The surface this binder covers is a broad, mostly polar face of shikimate kinase from Lactobacillales, the enzyme that moves a phosphate from ATP onto shikimate. Basic side chains dominate the face, with a few greasy patches and a small acidic stretch between them. The binder is a 68-residue minibinder: two helices joined by a loop. Everything below about structure or binding comes from computation; nothing was measured in a laboratory.

Target sequence: MPIILTGFMGVGKTTVGRTLAEDLAVPFVDMDTYIEEQEGKSISDIFAEGGESLFRQIELGVLKKLLQNPELENAVISTGGGVVETAECRQLLKDQDQVFYMQDVFETSWRRISRHNPAKAQRPLVKVNTRKDMLAKYNRRIPLYLESATHTLDVQQSNAYQTAKTIQRYL
Starting binder sequence: MEFRELTPEQQEKARKLLVEFMDALDHELFKHGYDYDLEDDEDNEEAFDKAYDEWEDSAEEYIFKKLQ

In the starting model, the binder's helix 1 lies across the middle of the site. Its Asp23 forms salt bridges with target Arg56, Lys137 and Arg141, and Asp26 does the same with target Lys13. His27 and Lys31 face the target's acidic Glu36, while Phe21 and Ala24 sit on Phe47. The binder's loop reaches target Gly10, Gly12 and Arg112. Helix 2 brings Phe48 to target Ile113 and Arg115, and Asp53, Glu56 and Asp57 to target Arg123. This design was the first incumbent.

## Trial 1: E28Y/S58D

The pair E28Y/S58D scored above the incumbent, a plain predicted gain, and was carried forward. In helix 1, Glu28 had hydrogen-bonded to target Ser44 but sat close to target Glu36, which has the same charge. Tyr28 only grazed Ser44. In helix 2, Ser58 had merely packed against Ser44, whereas Asp58 packed there and hydrogen-bonded to it as well. Removing a negative charge from beside Glu36 probably helped, though the two substitutions were not separated.

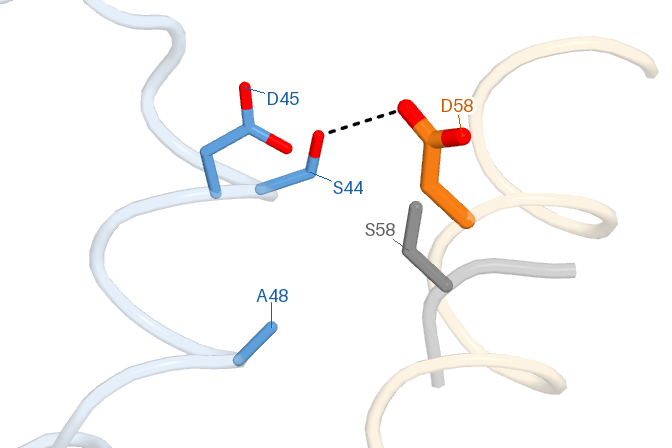
S58D beside target Ser44, Asp45 and Ala48, with the old side chain in gray, the new one in orange and the target's residues in blue. Dashes in these pictures mark polar contacts in a single prediction; the text counts only contacts that most of the models share.

## Trial 2: F21M/M22Y/K66R

Predicted affinity was essentially unchanged with F21M/M22Y/K66R, so the incumbent stayed. Phe21, in helix 1, had packed on target Ser44 and Phe47; Met21 kept only Phe47. Next to it, Tyr22 held Ile113, Thr130 and Met134 but gave up the target's Met9, which Met22 had touched. Near the end of helix 2, Arg66 hydrogen-bonded to the backbone of Phe47, where Lys66 had made only loose contact. That new bond may have offset the thinner packing.

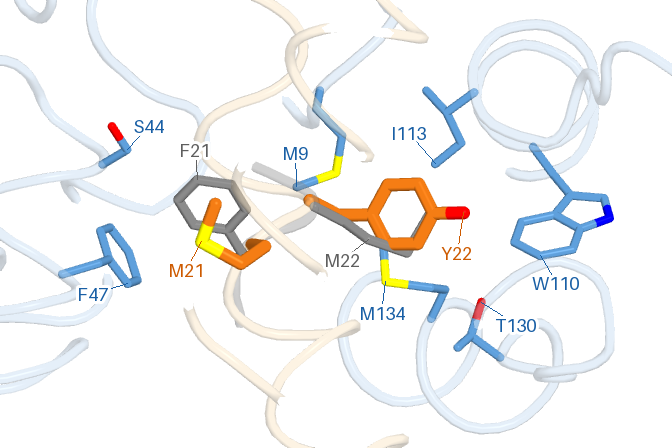
M22Y and F21M near target Met9, Ser44, Phe47, Trp110, Ile113, Thr130 and Met134.

## Trial 3: R15G/E20K

R15G/E20K was predicted to be tolerated, level with the incumbent, which was retained. Both positions are in helix 1. Arg15 had packed on target Val128 and Asp133; Gly15, with no side chain, just brushed Val128 and Thr130. Glu20 had rested against target Glu52 despite the matching charge, and Lys20 kept that contact with the opposite charge. Relief of the repulsion at Glu52 may have balanced the contact lost at position 15. Asp23 also lost its salt bridge with Lys137, without a visible penalty.

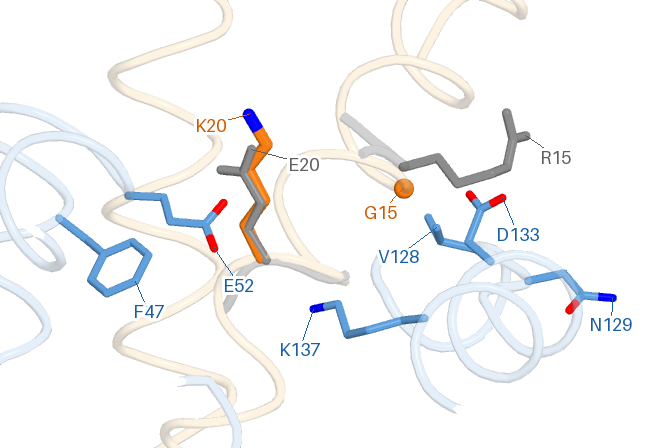
E20K and R15G near target Phe47, Glu52, Val128, Asn129, Asp133 and Lys137.

## Trial 4: F30A/E45I

The score did not move appreciably with F30A/E45I, and the incumbent held its place. Phe30, near the end of helix 1, had packed on target Thr14, Arg18, Phe28 and Asp30; the much smaller Ala30 reached only Thr14. At the start of helix 2, Glu45 had formed a salt bridge with target Arg115, and Ile45 made no lasting contact. So much contact lost for so little change suggests that neither side chain was contributing much, unless one substitution masked the other.

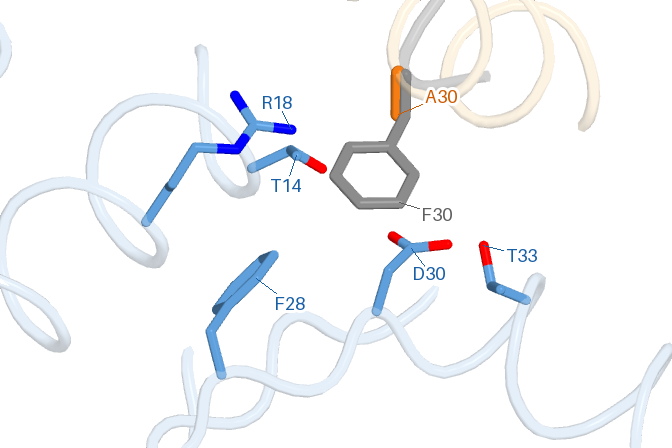
F30A near target Thr14, Arg18, Phe28, Asp30 and Thr33.

## Trial 5: M22F/L25Q/D26M

M22F/L25Q/D26M scored below the incumbent, a clear predicted loss, and was not adopted. All three changes are in helix 1. Phe22 kept target Ile113, Thr130 and Met134 but lost Met9. Gln25 also left Met9, though it stayed on Ile113 and hydrogen-bonded to that residue's backbone. Met26 packed on Met9 and Gly10, but the salt bridge from Asp26 to target Lys13 and its hydrogen bond to the backbone of Gly10 were gone. A greasy side chain is probably a poor partner for Lys13, but the trial cannot say which substitution did the harm.

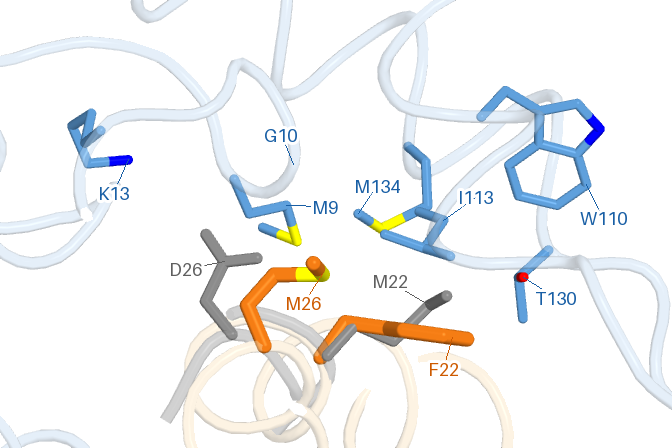
M22F and D26M near target Met9, Gly10, Lys13, Trp110, Ile113, Thr130 and Met134.

## Trial 6: E39D/E56P/K65I

E39D/E56P/K65I was predicted to be badly damaging, falling far below the incumbent, which remained in place. In the incumbent, Glu39 in the loop formed a salt bridge with target Arg111, Glu56 in helix 2 packed on Arg123 and Val126 and paired with Arg123's charge, and Lys65 skimmed Ala48. The model of the variant was too uncertain for its contacts to be read. The likeliest culprit is Pro56, since proline disrupts the middle of a helix, but it was not tested alone.

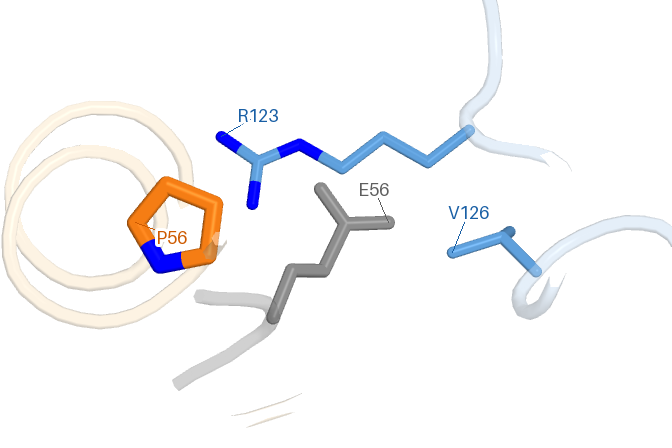
E56P near target Arg123 and Val126, with the variant laid onto the earlier design's pose.

## Trial 7: E39R/E45Q

Swapping two acids in E39R/E45Q left the predicted affinity about where it was, and the incumbent continued. Glu39, in the loop, had paired with target Arg111, and Glu45, at the start of helix 2, with target Arg115. Arg39 and Gln45 each lost their partner and found no lasting replacement. These salt bridges may be worth little because they lie at the margin of the interface, where water can compete for the charges.

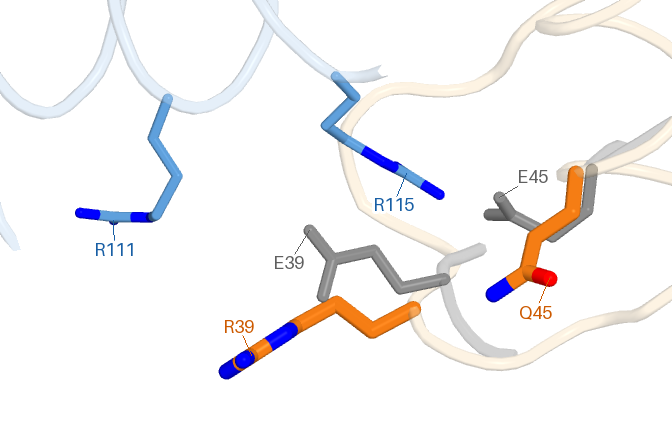
E39R and E45Q near target Arg111 and Arg115.

## Trial 8: L18I/V19I/F21I

The triple substitution L18I/V19I/F21I, all in helix 1, scored far below the incumbent and was dropped. Ile18 shifted from target Thr130 to Leu125. Ile19 still packed on Thr130 and Asp133 and kept its backbone hydrogen bond to Lys137, but moved off Met134. Ile21 held Phe47 and lost Ser44. These are modest changes, and they do not account for so large a predicted loss. Nor can the damage be assigned to any one of the three.

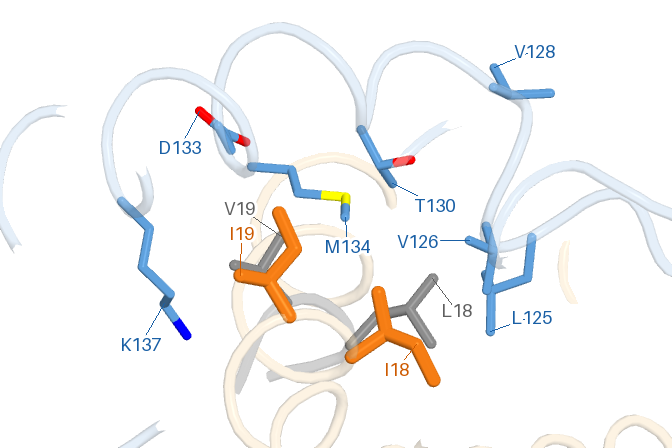
V19I and L18I near target Leu125, Val126, Val128, Thr130, Asp133, Met134 and Lys137.

## Trial 9: L18I/D37S

L18I/D37S came out level with the incumbent, which was kept. Ile18, in helix 1, stayed on target Thr130 and added Val128, so one greasy side chain replaced another with contact to spare. In the loop, Asp37 had packed on target Asn159 and Ala160 and hydrogen-bonded to Ala160's backbone; the shorter Ser37 only skimmed Thr15 and Ala160. Since L18I was tolerated here, the heavy loss in trial 8 more likely involved V19I, F21I or the combination.

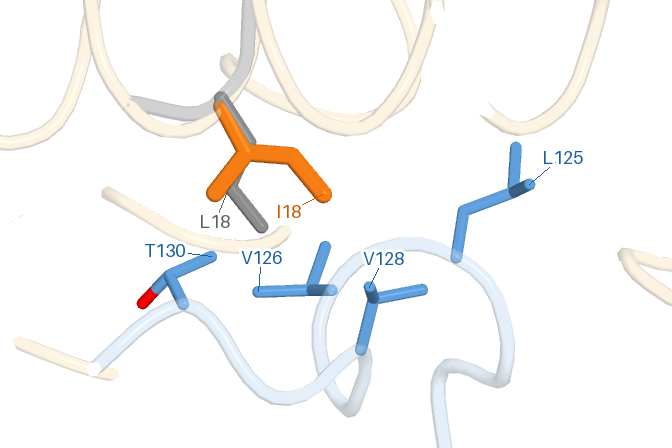
L18I near target Leu125, Val126, Val128 and Thr130.

## Trial 10: E20K/D26N/E39D

Predicted affinity decreased plainly with E20K/D26N/E39D, and the incumbent stood. Lys20, in helix 1, still packed on target Glu52, as it had in trial 3 without harm. Asn26 merely touched Thr14, having lost Asp26's salt bridge with Lys13, its hydrogen bond to Gly10's backbone and its packing on Met9. In the loop, Asp39, one carbon shorter than Glu39, no longer held Arg111. Losing two charge pairs with basic target residues at once may explain the drop, but no single substitution can be blamed.

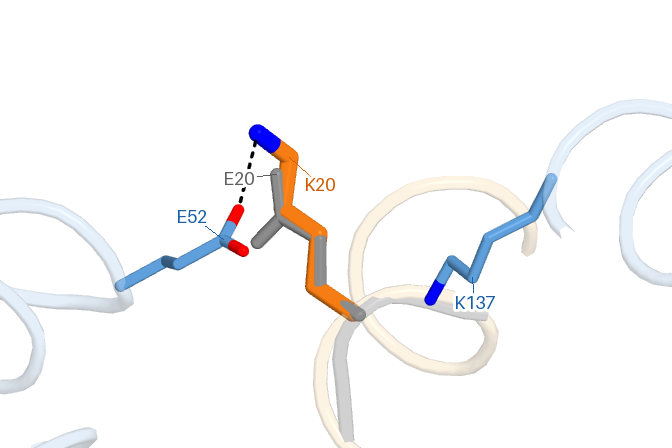
E20K near target Glu52 and Lys137.

## Trial 11: E2Q/D37E/K66E

E2Q/D37E/K66E neither raised nor lowered the score noticeably, leaving the incumbent unchanged. Gln2, in the opening loop, lightly touched target Gln122, Arg123 and Pro124, where Glu2 had touched only Pro124. Glu37 kept all of Asp37's contacts: packing on Asn159 and Ala160, and the hydrogen bond to Ala160's backbone. That fits a swap of one acid for another. At the end of helix 2, Glu66 brushed Ala48 alone, a slighter contact than that of Lys66.

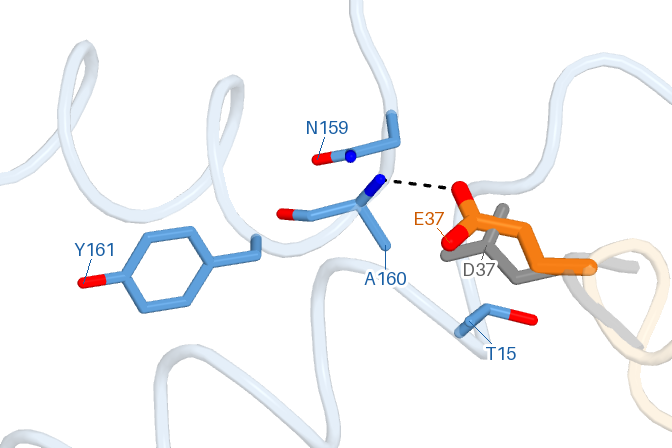
D37E near target Thr15, Asn159, Ala160 and Tyr161.

## Trial 12: D35S/E60M/I63Y

With D35S/E60M/I63Y the design scored below the incumbent, a plain predicted loss, and went no further. Ser35, in the loop, grazed target Thr15 but no longer Arg18. In helix 2, Met60 packed on Leu125, which Glu60 had only touched, and Tyr63 packed on the same leucine, as Ile63 had. Contact at the substituted helix positions was therefore kept or increased, and it does not explain the loss. Away from them, Arg15 came off Asp133 and Met22 off Thr130.

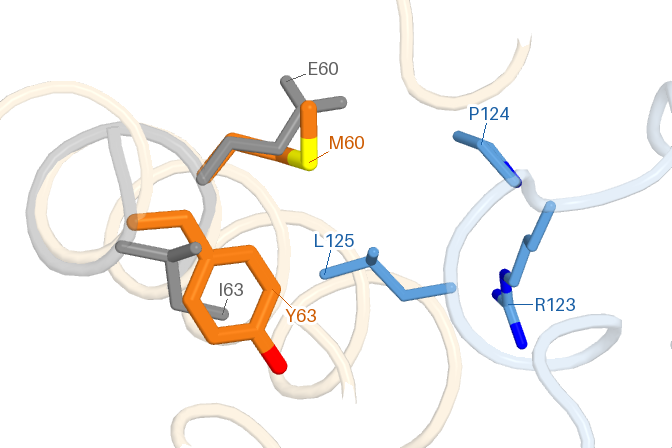
E60M and I63Y near target Arg123, Pro124 and Leu125.

## Trial 13: E20D/D26N

E20D/D26N was predicted to be tolerated, with no real change against the incumbent, which stayed. Asp20 behaved as Glu20 had, packing on target Glu52 in spite of the shared charge. Asn26 again lost the salt bridge with Lys13 and the hydrogen bond to Gly10's backbone, touching only Gly10 and Thr14. Asparagine is still polar, which may be enough in this spot. The result also suggests that D26N alone does not explain trial 10.

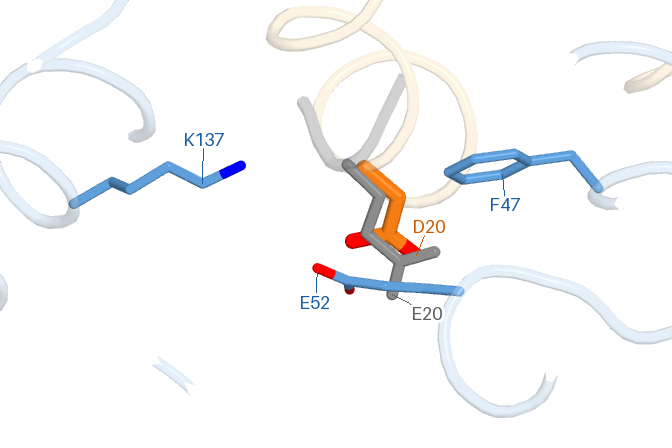
E20D near target Phe47, Glu52 and Lys137.

## Trial 14: E45H/D57N

No meaningful change was predicted for E45H/D57N, and the incumbent was retained. Both positions are in helix 2. His45 brushed target Arg115, with which Glu45 had formed a salt bridge, and Asn57 did likewise at Arg123 in place of Asp57's salt bridge. Asp53 and Glu56 also reach Arg123, so the loss of one acid there was probably cushioned by its neighbors.

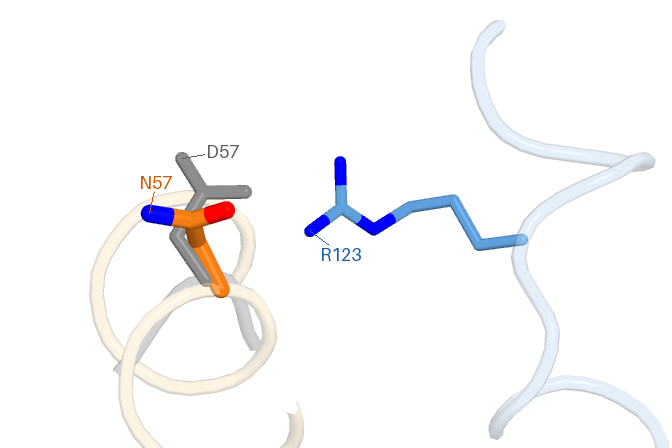
D57N near target Arg123.

## Trial 15: F3L/F21A

F3L/F21A scored below the incumbent, and its predicted loss was plain enough to rule it out. Leu3, in the opening loop, kept target Val128 and exchanged Leu125 for Pro124. In helix 1 the change was starker: Phe21 had packed on Ser44 and Phe47, and Ala21 made no lasting contact. Alanine is probably too small to fill the space over Phe47, although F3L was not tested separately.

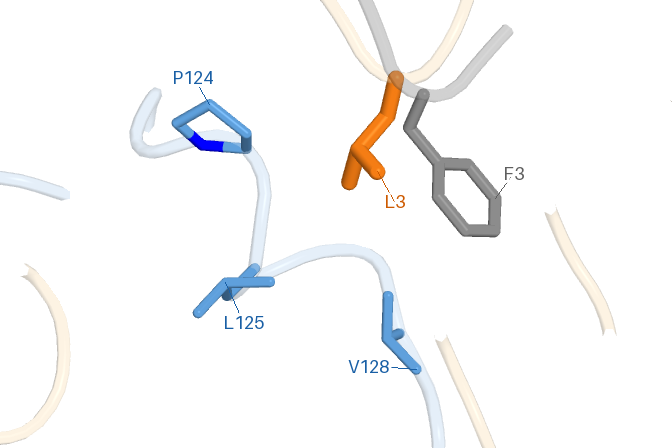
F3L near target Pro124, Leu125 and Val128.

## Trial 16: D35Y/F48Q/K66Y

D35Y/F48Q/K66Y was predicted to be severely damaging, and the incumbent was left in place. Before the change, Asp35 in the loop lightly touched target Thr15 and Arg18, Phe48 in helix 2 packed on Arg115, and Lys66 skimmed the stretch from Phe47 to Gly51. The variant's pose was again too unsure to yield contacts. Glutamine lacks the aromatic face that phenylalanine can lay against an arginine, which may have mattered, but three changes came together.

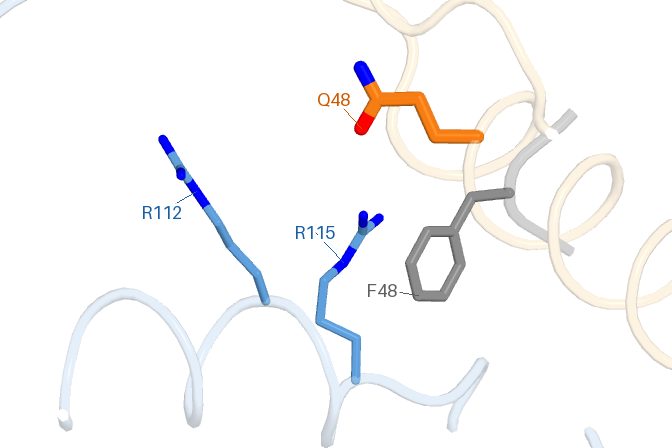
F48Q near target Arg112 and Arg115, with the variant laid onto the earlier design's pose.

## Trial 17: Y36F/E60T/Y62D

Y36F/E60T/Y62D matched the incumbent closely, so nothing was carried forward. Phe36, in the loop, kept its packing on target Gly10, Gly12 and Arg112 and its backbone hydrogen bond to Thr15, suggesting that the tyrosine's hydroxyl matters little. In helix 2, Thr60 touched only Pro124, and Asp62 packed on Ala48 where Tyr62 had packed on Phe47. Asp58 lost its hydrogen bond to Ser44, while Lys66 gained one to Phe47's backbone.

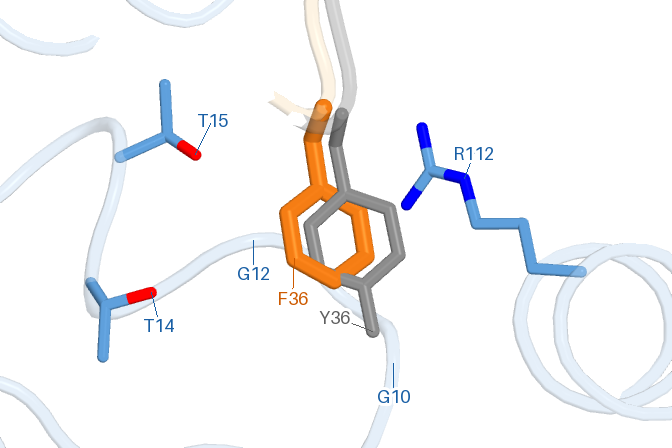
Y36F near target Gly10, Gly12, Thr14, Thr15 and Arg112.

## Trial 18: M22Y/E45I/K66R

M22Y/E45I/K66R scored above the incumbent, a plain predicted gain, and replaced it. Tyr22, in helix 1, packed on target Ile113 and Met134 but left Met9 and Thr130. In helix 2, Ile45 grazed Arg115 without Glu45's salt bridge, and Arg66 skimmed the same stretch as Lys66, from Phe47 to Gly51. Glu2 newly packed on Pro124. The contacts do not explain the gain. M22Y and K66R had brought no change alongside F21M in trial 2, nor had E45I alongside F30A in trial 4, so the credit belongs to the combination.

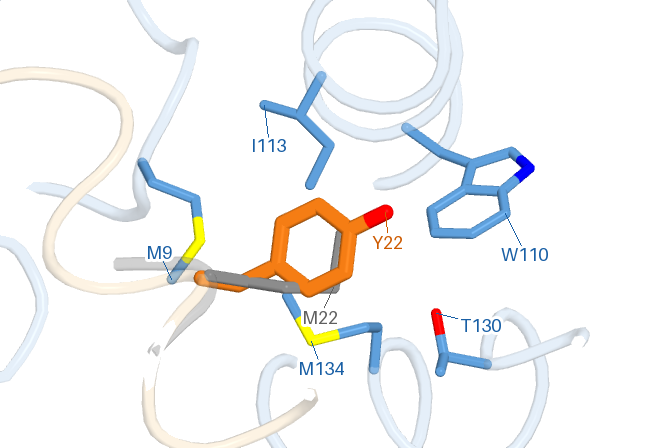
M22Y near target Met9, Trp110, Ile113, Thr130 and Met134.

The best design overall was therefore the one from trial 18, which differs from the start by E28Y, S58D, M22Y, E45I and K66R.

Final binder sequence: MEFRELTPEQQEKARKLLVEFYDALDHYLFKHGYDYDLEDDEDNIEAFDKAYDEWEDDAEEYIFKRLQ

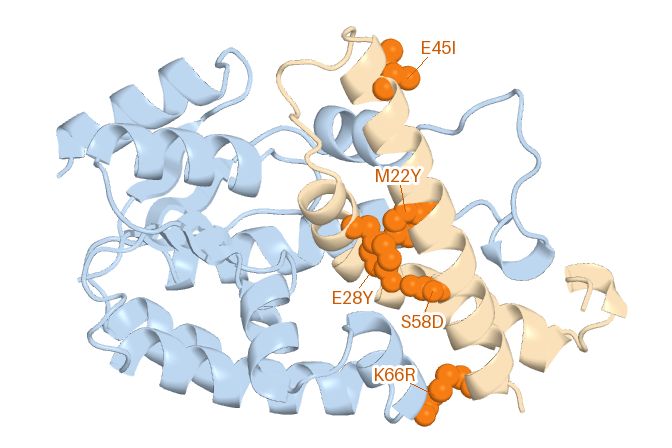
The whole final complex, with the target in pale blue, the binder in pale orange and the side chains that differ from the start as orange spheres.

## What this target wants from a binder

The predictions favor a binder that sets acids against the target's basic residues and greasy or aromatic side chains against its few hydrophobic patches. In the final model, Asp23 meets Arg56, Lys137 and Arg141, and Asp53, Glu56 and Asp57 gather around Arg123. Asp23 and Asp53 were never varied, so their importance is inferred from contacts alone. Single charges can be spared: D57N was tolerated, and position 45 accepted several replacements for its acid. At position 26, facing Lys13, aspartate or asparagine is the safer choice, since methionine appeared only in a losing combination.

Position 21 needs a side chain long enough to cover Phe47. Phenylalanine served best and methionine was tolerated, while alanine and isoleucine appeared only in losing sets. Position 22, over Ile113 and Met134, takes methionine or tyrosine; phenylalanine was tried only in a losing trio. Position 18 wants a greasy residue, leucine or isoleucine. An aromatic residue suits position 36, and phenylalanine at 48 is worth keeping over Arg115. At position 58, aspartate can hydrogen-bond to Ser44, though its share of the first gain is unknown.

The predictions advise against proline within helix 2, against several isoleucines together along helix 1, and against giving up the charge partners of Lys13 and Arg111 at the same time. Each warning rests on combined substitutions, so testing them singly would be the most useful next step. Contact counts alone are a weak guide here: some substitutions that lost contacts cost nothing, and the last gain came without a richer set of them.